Researcher: A tryptophan sits on a strand at this site, with hydrophobic and acidic residues around it. It belongs to a bacterial BPTI/Kunitz inhibitor domain-containing protein, and the design is an 82-residue minibinder with two helices.

Target sequence: MRYTLILFIIFLSSCDIFDDEGDQLGTCVFYELNTNYDPPLNEYDCWDDISQTACGGTWYLDQSCSEFCEEKQNEQYTLCNTY

Starting binder: DLAGASVEELAAMIRAIKKAIREIERMERELIQMMRNLRRNNGNPEEERRIEKMLRKLTKKKKALRKAKKALKKALREKLQD

Predicted starting complex, target first:
Amino acid sequence: MRYTLILFIIFLSSCDIFDDEGDQLGTCVFYELNTNYDPPLNEYDCWDDISQTACGGTWYLDQSCSEFCEEKQNEQYTLCNTY
Amino acid sequence: DLAGASVEELAAMIRAIKKAIREIERMERELIQMMRNLRRNNGNPEEERRIEKMLRKLTKKKKALRKAKKALKKALREKLQD
Repeated sequence: MRYTLILFIIFLSSCDIFDDEGDQLGTCVFYELNTNYDPPLNEYDCWDDISQTACGGTWYLDQSCSEFCEEKQNEQYTLCNTY
Repeated sequence: DLAGASVEELAAMIRAIKKAIREIERMERELIQMMRNLRRNNGNPEEERRIEKMLRKLTKKKKALRKAKKALKKALREKLQD
């Protein structure tokens, strides 16, 4: 009886208790074209340690801001900011 | 502490931590957007530093809560095993 009620309560709630999706922190990147420059500047803003749901931009699991911006340093008319 | 907690107590703690994490994530998204708006408007170094500090504190708290949630999930799984 007691464990049956407990299992029922866990079942009703367990979609979010034992859920193993979305627990990862990754890198959140925003892109914007800055037309104050001629030619226009490709600007990236990057934050480490952001969950996918907290990121309003492009999210990467296996890449840090340091790695992302290192790649972007070789692109013409490009600025990459880390925070 | 965890060894003495009931199944109901562990589940409630996990739910509370998930809610707290969701609140922190909402605040992080808002602060990131504030930072982006500040930088578009020629910035204010004092405000930018304040927002960065708030973000670092929230991220640190979120990491601690995620660790606690993982430990609670492990304890709950162990109590449910025969």

Modeller: Every structure and binding outcome here is a computer prediction, not a measurement. Each variant is compared with the parent sequence, meaning the best design so far.

Researcher: Could Arg36Lys/Lys63Arg cost the binder some of its grip?

Modeller: Yes, the predicted grip loosens. In the parent, first-helix Arg36 rests on the target's Phe30 and Trp47 and pairs with its Glu32, while second-helix Lys63 lies against the target's Leu25 and pairs with its Asp49. The variant cannot be placed reliably. Both charges survive, so side-chain shape may matter.

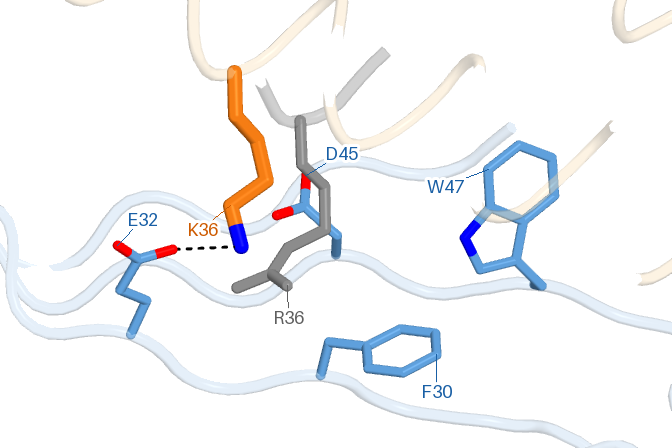
Arg36Lys near target Phe30, Glu32 and Trp47, with the old side chain gray, the new one orange and target residues blue. Throughout, dashed lines are the polar contacts of just the one model drawn; the discussion ignores those that don't recur across predictions.

Researcher: Should Glu8Asp/Lys63Glu be considered a downgrade from the parent sequence?

Modeller: Yes, a predicted downgrade, again without a trustworthy pose. Early in the first helix, Glu8 leans on the target's Ile6, and aspartate is shorter. Glu63 would put an acid beside the target's Asp49, plausibly turning attraction into repulsion.

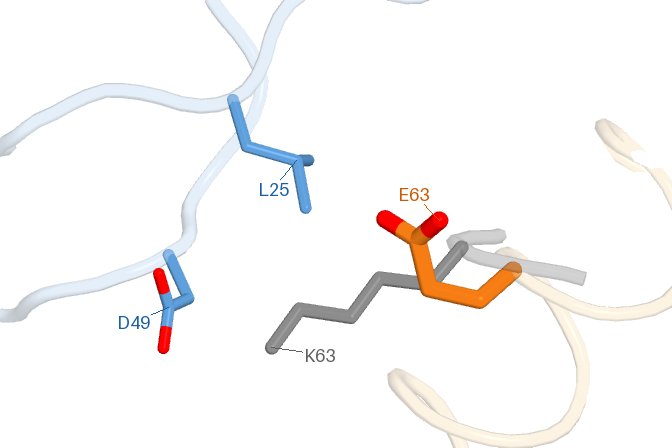
Lys63Glu beside target Leu25 and Asp49.

Researcher: What is the expected outcome of Arg39Tyr/Lys63Glu/Arg66Ala?

Modeller: Probably diminished binding. First-helix Arg39 normally hydrogen-bonds to the target's Tyr83, and second-helix Arg66 covers the target's Leu25 and forms a salt bridge with its Asp23. The new pose is too uncertain to read, but removing three positive charges probably suits this acidic surface poorly.

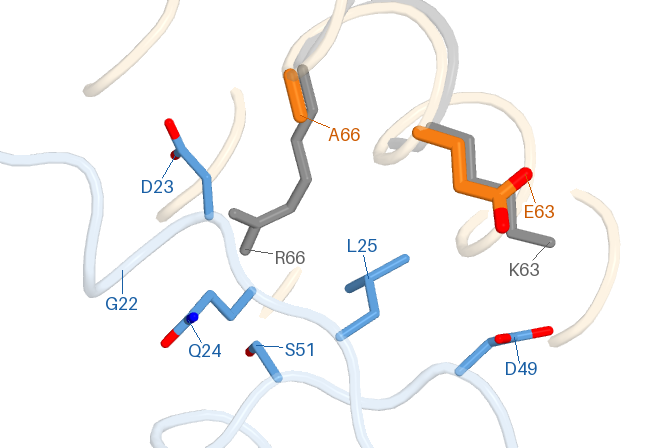
Arg66Ala and Lys63Glu near target Asp23, Leu25 and Asp49.

Researcher: Is Val7Ile/Arg66Lys a gain, a loss or neutral?

Modeller: Neutral, as predicted, so the starting design remains the parent. Lys66 keeps arginine's salt bridge and backbone hydrogen bond to the target's Asp23 but leaves its Leu25. In the first helix, Ile7 gives up valine's contact with the target's Ile10.

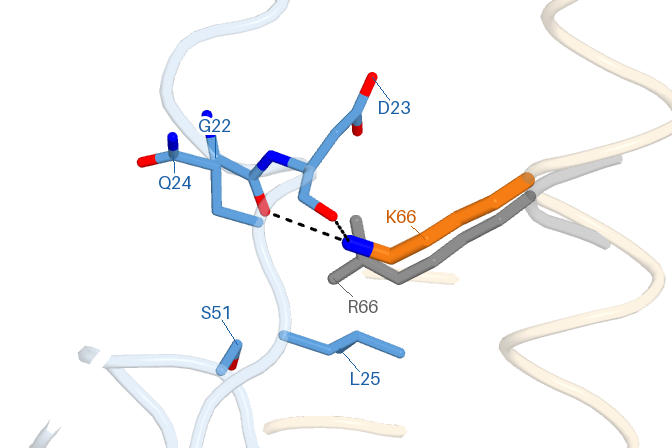
Arg66Lys near target Asp23 and Leu25.

Researcher: Could Lys62Gln/Lys73Gln weaken the binder's hold?

Modeller: No, the predicted hold tightens greatly, and this becomes the parent sequence. Both swaps are in the second helix. Lys73 bonded to the backbone of target Ile17 and Asp19 and paired with Asp23. Gln73 keeps only the Ile17 bond but settles against the target's Phe18. Position 62 skims the target either way.

Two hydrogen bonds also disappear elsewhere, so the contacts hardly explain so large a gain. Neutral side chains may ease crowding of positive charge along this lysine-rich helix.

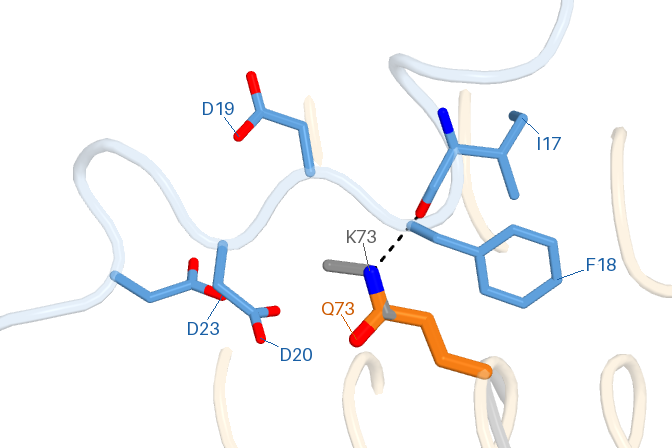
Lys73Gln among target Ile17, Phe18, Asp19 and Asp23.

Researcher: Is Ala11Val/Arg29Lys/Arg66Leu a step down from that parent?

Modeller: No, a predicted step up, and all three swaps are carried forward. In the first helix, Val11 nestles against the target's Ile17, which alanine hardly reached, and Lys29 stays on the target's Ala54 without arginine's backbone bond to Thr53. Leu66 gives up arginine's polar bonds but still covers target Asp23 and Leu25, and the binder's Gln62 now meets Leu25 too. Better hydrophobic packing is a plausible cause, though no swap is isolated.

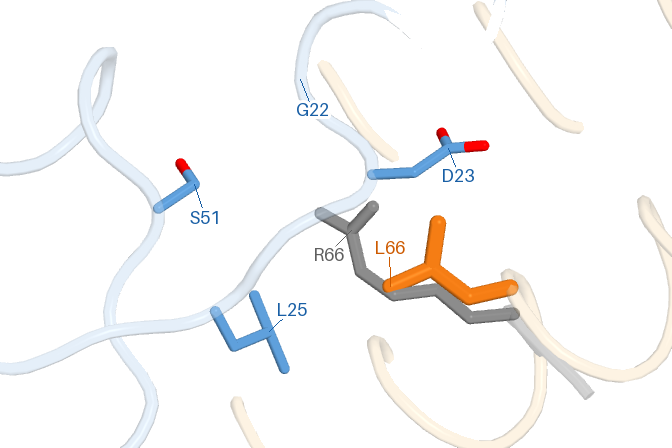
Arg66Leu near target Gly22, Asp23 and Leu25.

Researcher: What should we expect from Glu28Phe/Lys70Tyr?

Modeller: Probably much weaker binding. First-helix Glu28 only brushed the target's Ala54, whereas phenylalanine lies against its Ile50. Second-helix position 70 stays marginal near the target's Asp23. New polar bonds even form with target Thr53 and Asp20, so the contacts don't explain this loss.

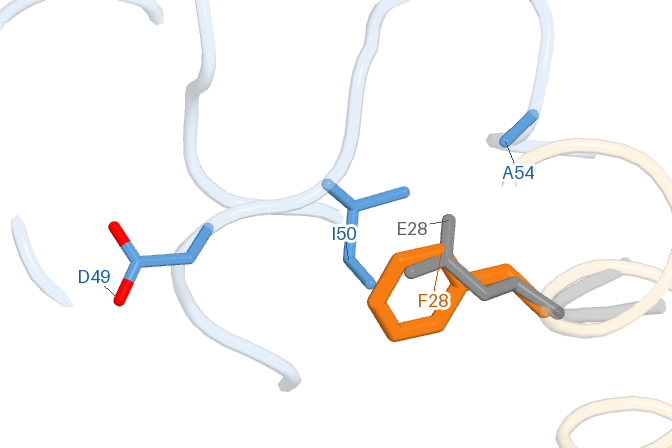
Glu28Phe near target Ile50 and Ala54.

Researcher: How would you label Arg39Lys/Glu52Gln/Leu58Gly: gain, loss or neutral?

Modeller: Neutral in the prediction, so the parent stands. Lys39 preserves the parent arginine's salt bridge to target Asp45 and hydrogen bond to Tyr83, suggesting either long basic side chain serves. In the second helix, Gln52 comes closer to the target's Tyr83, while position 58 has no lasting contact before or after.

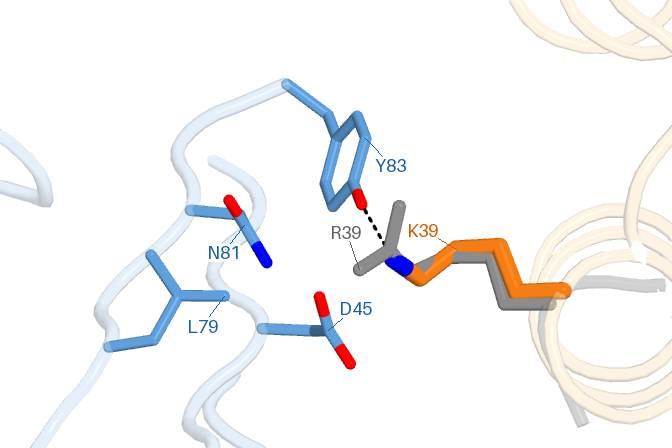
Arg39Lys near target Asp45 and Tyr83.

Researcher: Could Lys29Ile/Leu80Arg cost the binder some grip?

Modeller: Yes, the modelled grip loosens sharply. Ile29 rests on the target's Ala54 as lysine did. At the end of the second helix, Leu80 sat against target Ile10 and Phe18, but arginine merely grazes Phe18. A charge likely suits that greasy patch badly, and a new salt bridge from binder Arg15 to target Asp16 doesn't compensate.

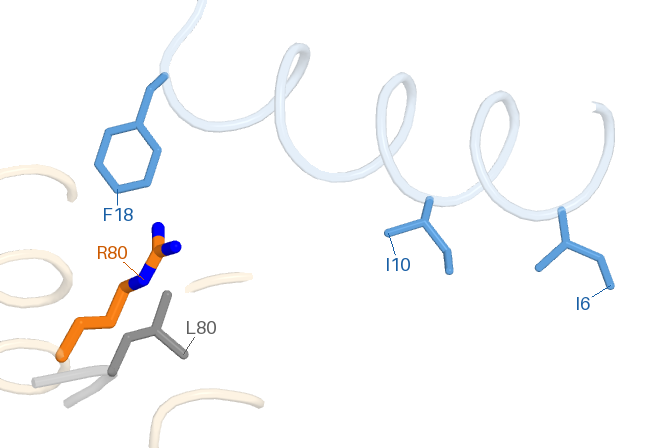
Leu80Arg near target Ile10 and Phe18.

Researcher: Would Lys29Ile/Arg39Thr count as a downgrade?

Modeller: Yes, a predicted downgrade. Threonine is short and uncharged, and it loses Arg39's bonds to target Asp45 and Tyr83. Ile29 again keeps the target's Ala54, but it appears in both of these weaker variants and may share the blame.

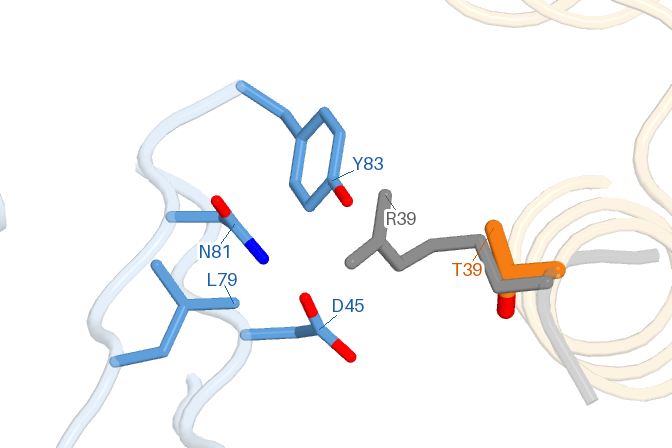
Arg39Thr near target Asp45 and Tyr83.

Researcher: What is the likely outcome of Lys57Glu/Thr59Ile?

Modeller: Probably greatly diminished binding. Both lie in the second helix, where position 57 makes no consistent contact as either residue. Thr59 sat against the target's Asp49, which isoleucine only skims. The binder shifts, pulling its Gln73 and Leu80 off the target's Phe18. A larger nonpolar group may fit poorly beside that aspartate, though the charge reversal could also matter.

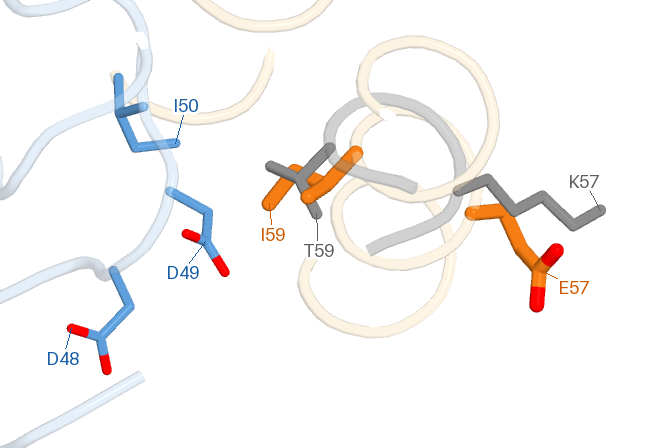
Thr59Ile and Lys57Glu, shown with target Asp48, Asp49 and Ile50.

Researcher: Gain, loss or neutral for Lys18His/Leu55Met?

Modeller: Predicted neutral, and neither swap is kept. First-helix His18 retains lysine's hydrogen bond to the backbone of target Asp16, trading the salt bridge for packing. Second-helix Met55 lies on the target's Trp47 as leucine did, one hydrophobic side chain standing in for another.

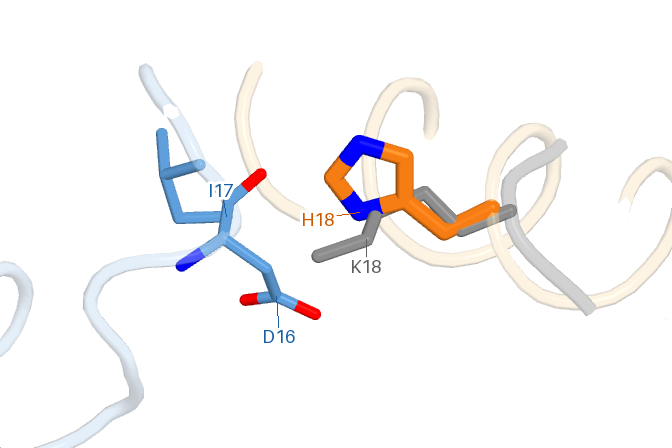
Lys18His near target Asp16 and Ile17.

Researcher: Could Val11Ile/Asn42Thr/Glu52Gln loosen the grip?

Modeller: No, the computed grip stays about as before, and so does the parent. Despite being larger, Ile11 touches the target's Ile17 less than valine does. Position 42, in the binder's connecting loop, remains clear of the target. Gln52 adds packing and a backbone hydrogen bond at the target's Tyr83, with no net benefit.

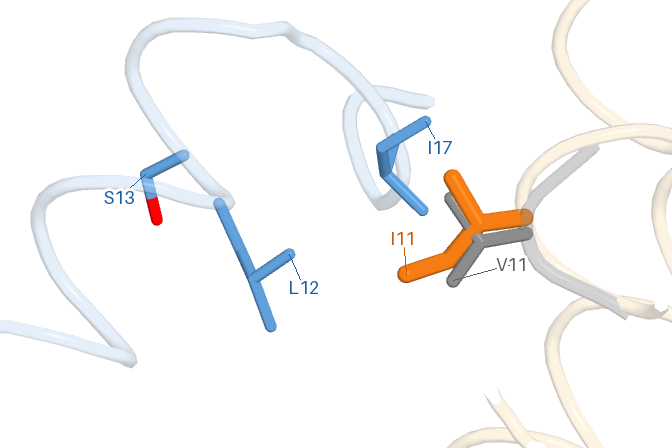
Val11Ile near target Ser13 and Ile17.

Researcher: Should we regard Glu25Phe/Glu52Arg/Leu66Ile as a downgrade?

Modeller: Yes, a large predicted downgrade, with a shifted pose. First-helix Glu25 hydrogen-bonded to the target's Ser51, which phenylalanine cannot do, and the ring lies on target Ile50 and Ala54 instead. Arg52 stays peripheral. Ile66 loses leucine's contacts with target Asp23 and Leu25, and the binder's Lys63 leaves Leu25 as well. Either the ring or isoleucine's different branching might displace the binder.

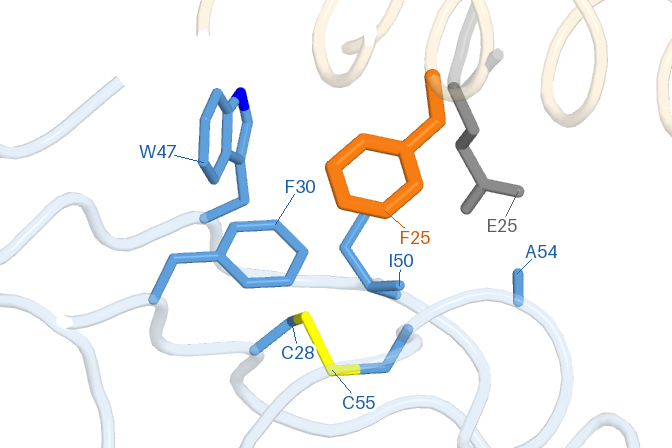
Glu25Phe near target Trp47, Ile50 and Ala54, with the old binder laid onto the new pose.

Researcher: What outcome is expected for Ile14Asn/Leu66Ala/Lys69Arg?

Modeller: Probably weaker binding. Second-helix Arg69 keeps lysine's salt bridge to target Asp23 and adds backbone bonds to Asp16, Ile17 and Asp19. However, Ala66 no longer reaches the target's Leu25, and first-helix Asn14 sets a polar group against its Ile17. The poorer hydrophobic contact seems to outweigh the added bonds.

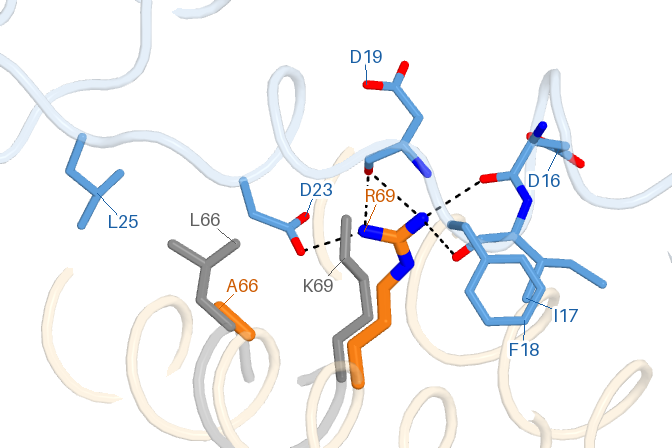
Lys69Arg and Leu66Ala near target Asp16, Ile17, Asp19, Asp23 and Leu25.

Researcher: Which label fits Val11Thr/Arg40Met/Glu52Met: gain, loss or neutral?

Modeller: Neutral by prediction, leaving the parent in place. Thr11, shaped like valine, keeps the target's Ile17. Met40, late in the first helix, drops arginine's salt bridge to target Glu32. Meanwhile Met52 gains packing on target Trp47 and Tyr83, and binder Arg15 pairs with target Asp16, so these changes may cancel.

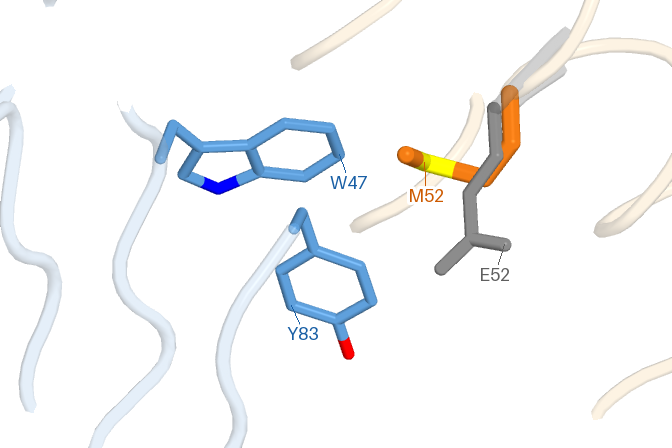
Glu52Met near target Trp47 and Tyr83.

Researcher: Could Gln62Lys/Gln73Arg cost the binder some of its hold?

Modeller: Yes, the predicted hold slackens. Lys62 keeps the target's Leu25 and adds a backbone bond to its Asp49. Arg73 keeps glutamine's contacts and adds salt bridges to target Asp20 and Asp23. Binder Glu25 comes off target Thr53, but the contacts otherwise offer little explanation. The result does agree with the earlier gain from making both positions neutral.

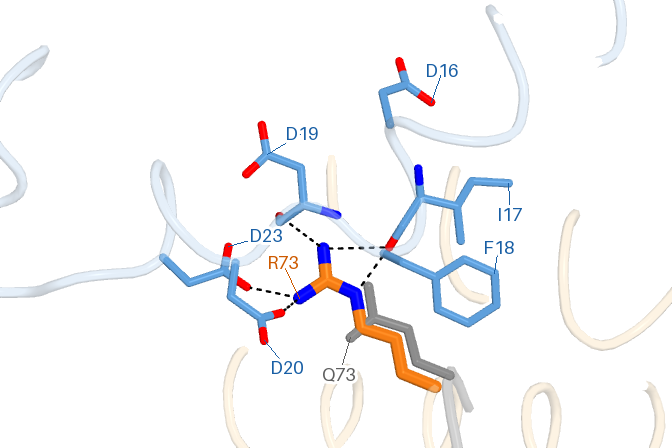
Gln73Arg among target Ile17, Phe18, Asp20 and Asp23.

Researcher: Is Ile32Tyr/Met35Tyr/Leu76Glu a downgrade from the parent sequence?

Modeller: Yes, a severe predicted downgrade, with no dependable pose. In the parent's first helix, Ile32 fits against target Phe30, Trp47 and Ile50, and Met35 against Trp47 and Tyr83. Second-helix Leu76 lies on the target's Phe18. Two tyrosines may overfill the first patch, and glutamate brings charge to the second.

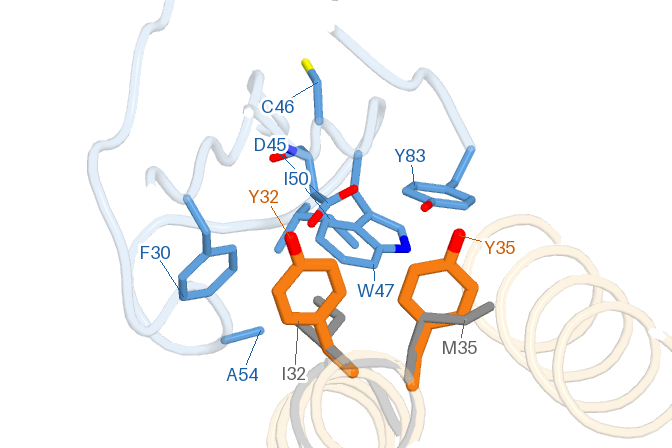
Ile32Tyr and Met35Tyr near target Phe30, Trp47, Ile50 and Tyr83, with the variant laid onto the parent's pose.

Researcher: Which design comes out best overall?

Modeller: The one carrying Ala11Val/Arg29Lys/Lys62Gln/Arg66Leu/Lys73Gln. It is predicted to bind far better than the start, and its interface is modelled with confidence.

Final binder: DLAGASVEELVAMIRAIKKAIREIERMEKELIQMMRNLRRNNGNPEEERRIEKMLRKLTKKQKALLKAKKALQKALREKLQD

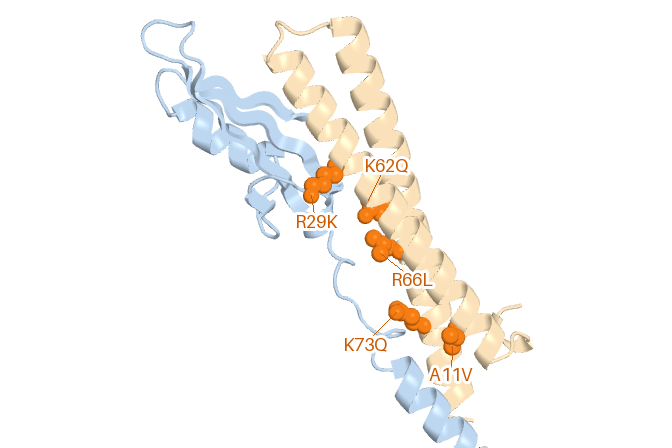
The final complex, with the target pale blue, the binder pale orange and side chains that differ from the start as orange spheres.

Researcher: What does this target want from a binder?

Modeller: The predictions favor aliphatic side chains on three patches, though every swap came with others, so individual roles are inferred. Binder Ile32, Met35 and Leu55 cover the area around the target's Trp47. Binder Val11, Ile14, Leu76 and Leu80 cover target Ile10, Ile17 and Phe18, and binder Leu66 covers target Leu25.

They also favor selected polar partners on the binder: Lys63 and Thr59 at target Asp49, arginine or lysine at 39 for target Asp45 and Tyr83, and Glu25 for target Ser51. At binder positions 62 and 73, the glutamine pair does better than basic residues, despite the acidic target.

The things to avoid are new aromatic bulk in the middle of the first helix, charges facing the target's Phe18, an acid at binder position 63, and added polar bonds that come at the expense of hydrophobic packing.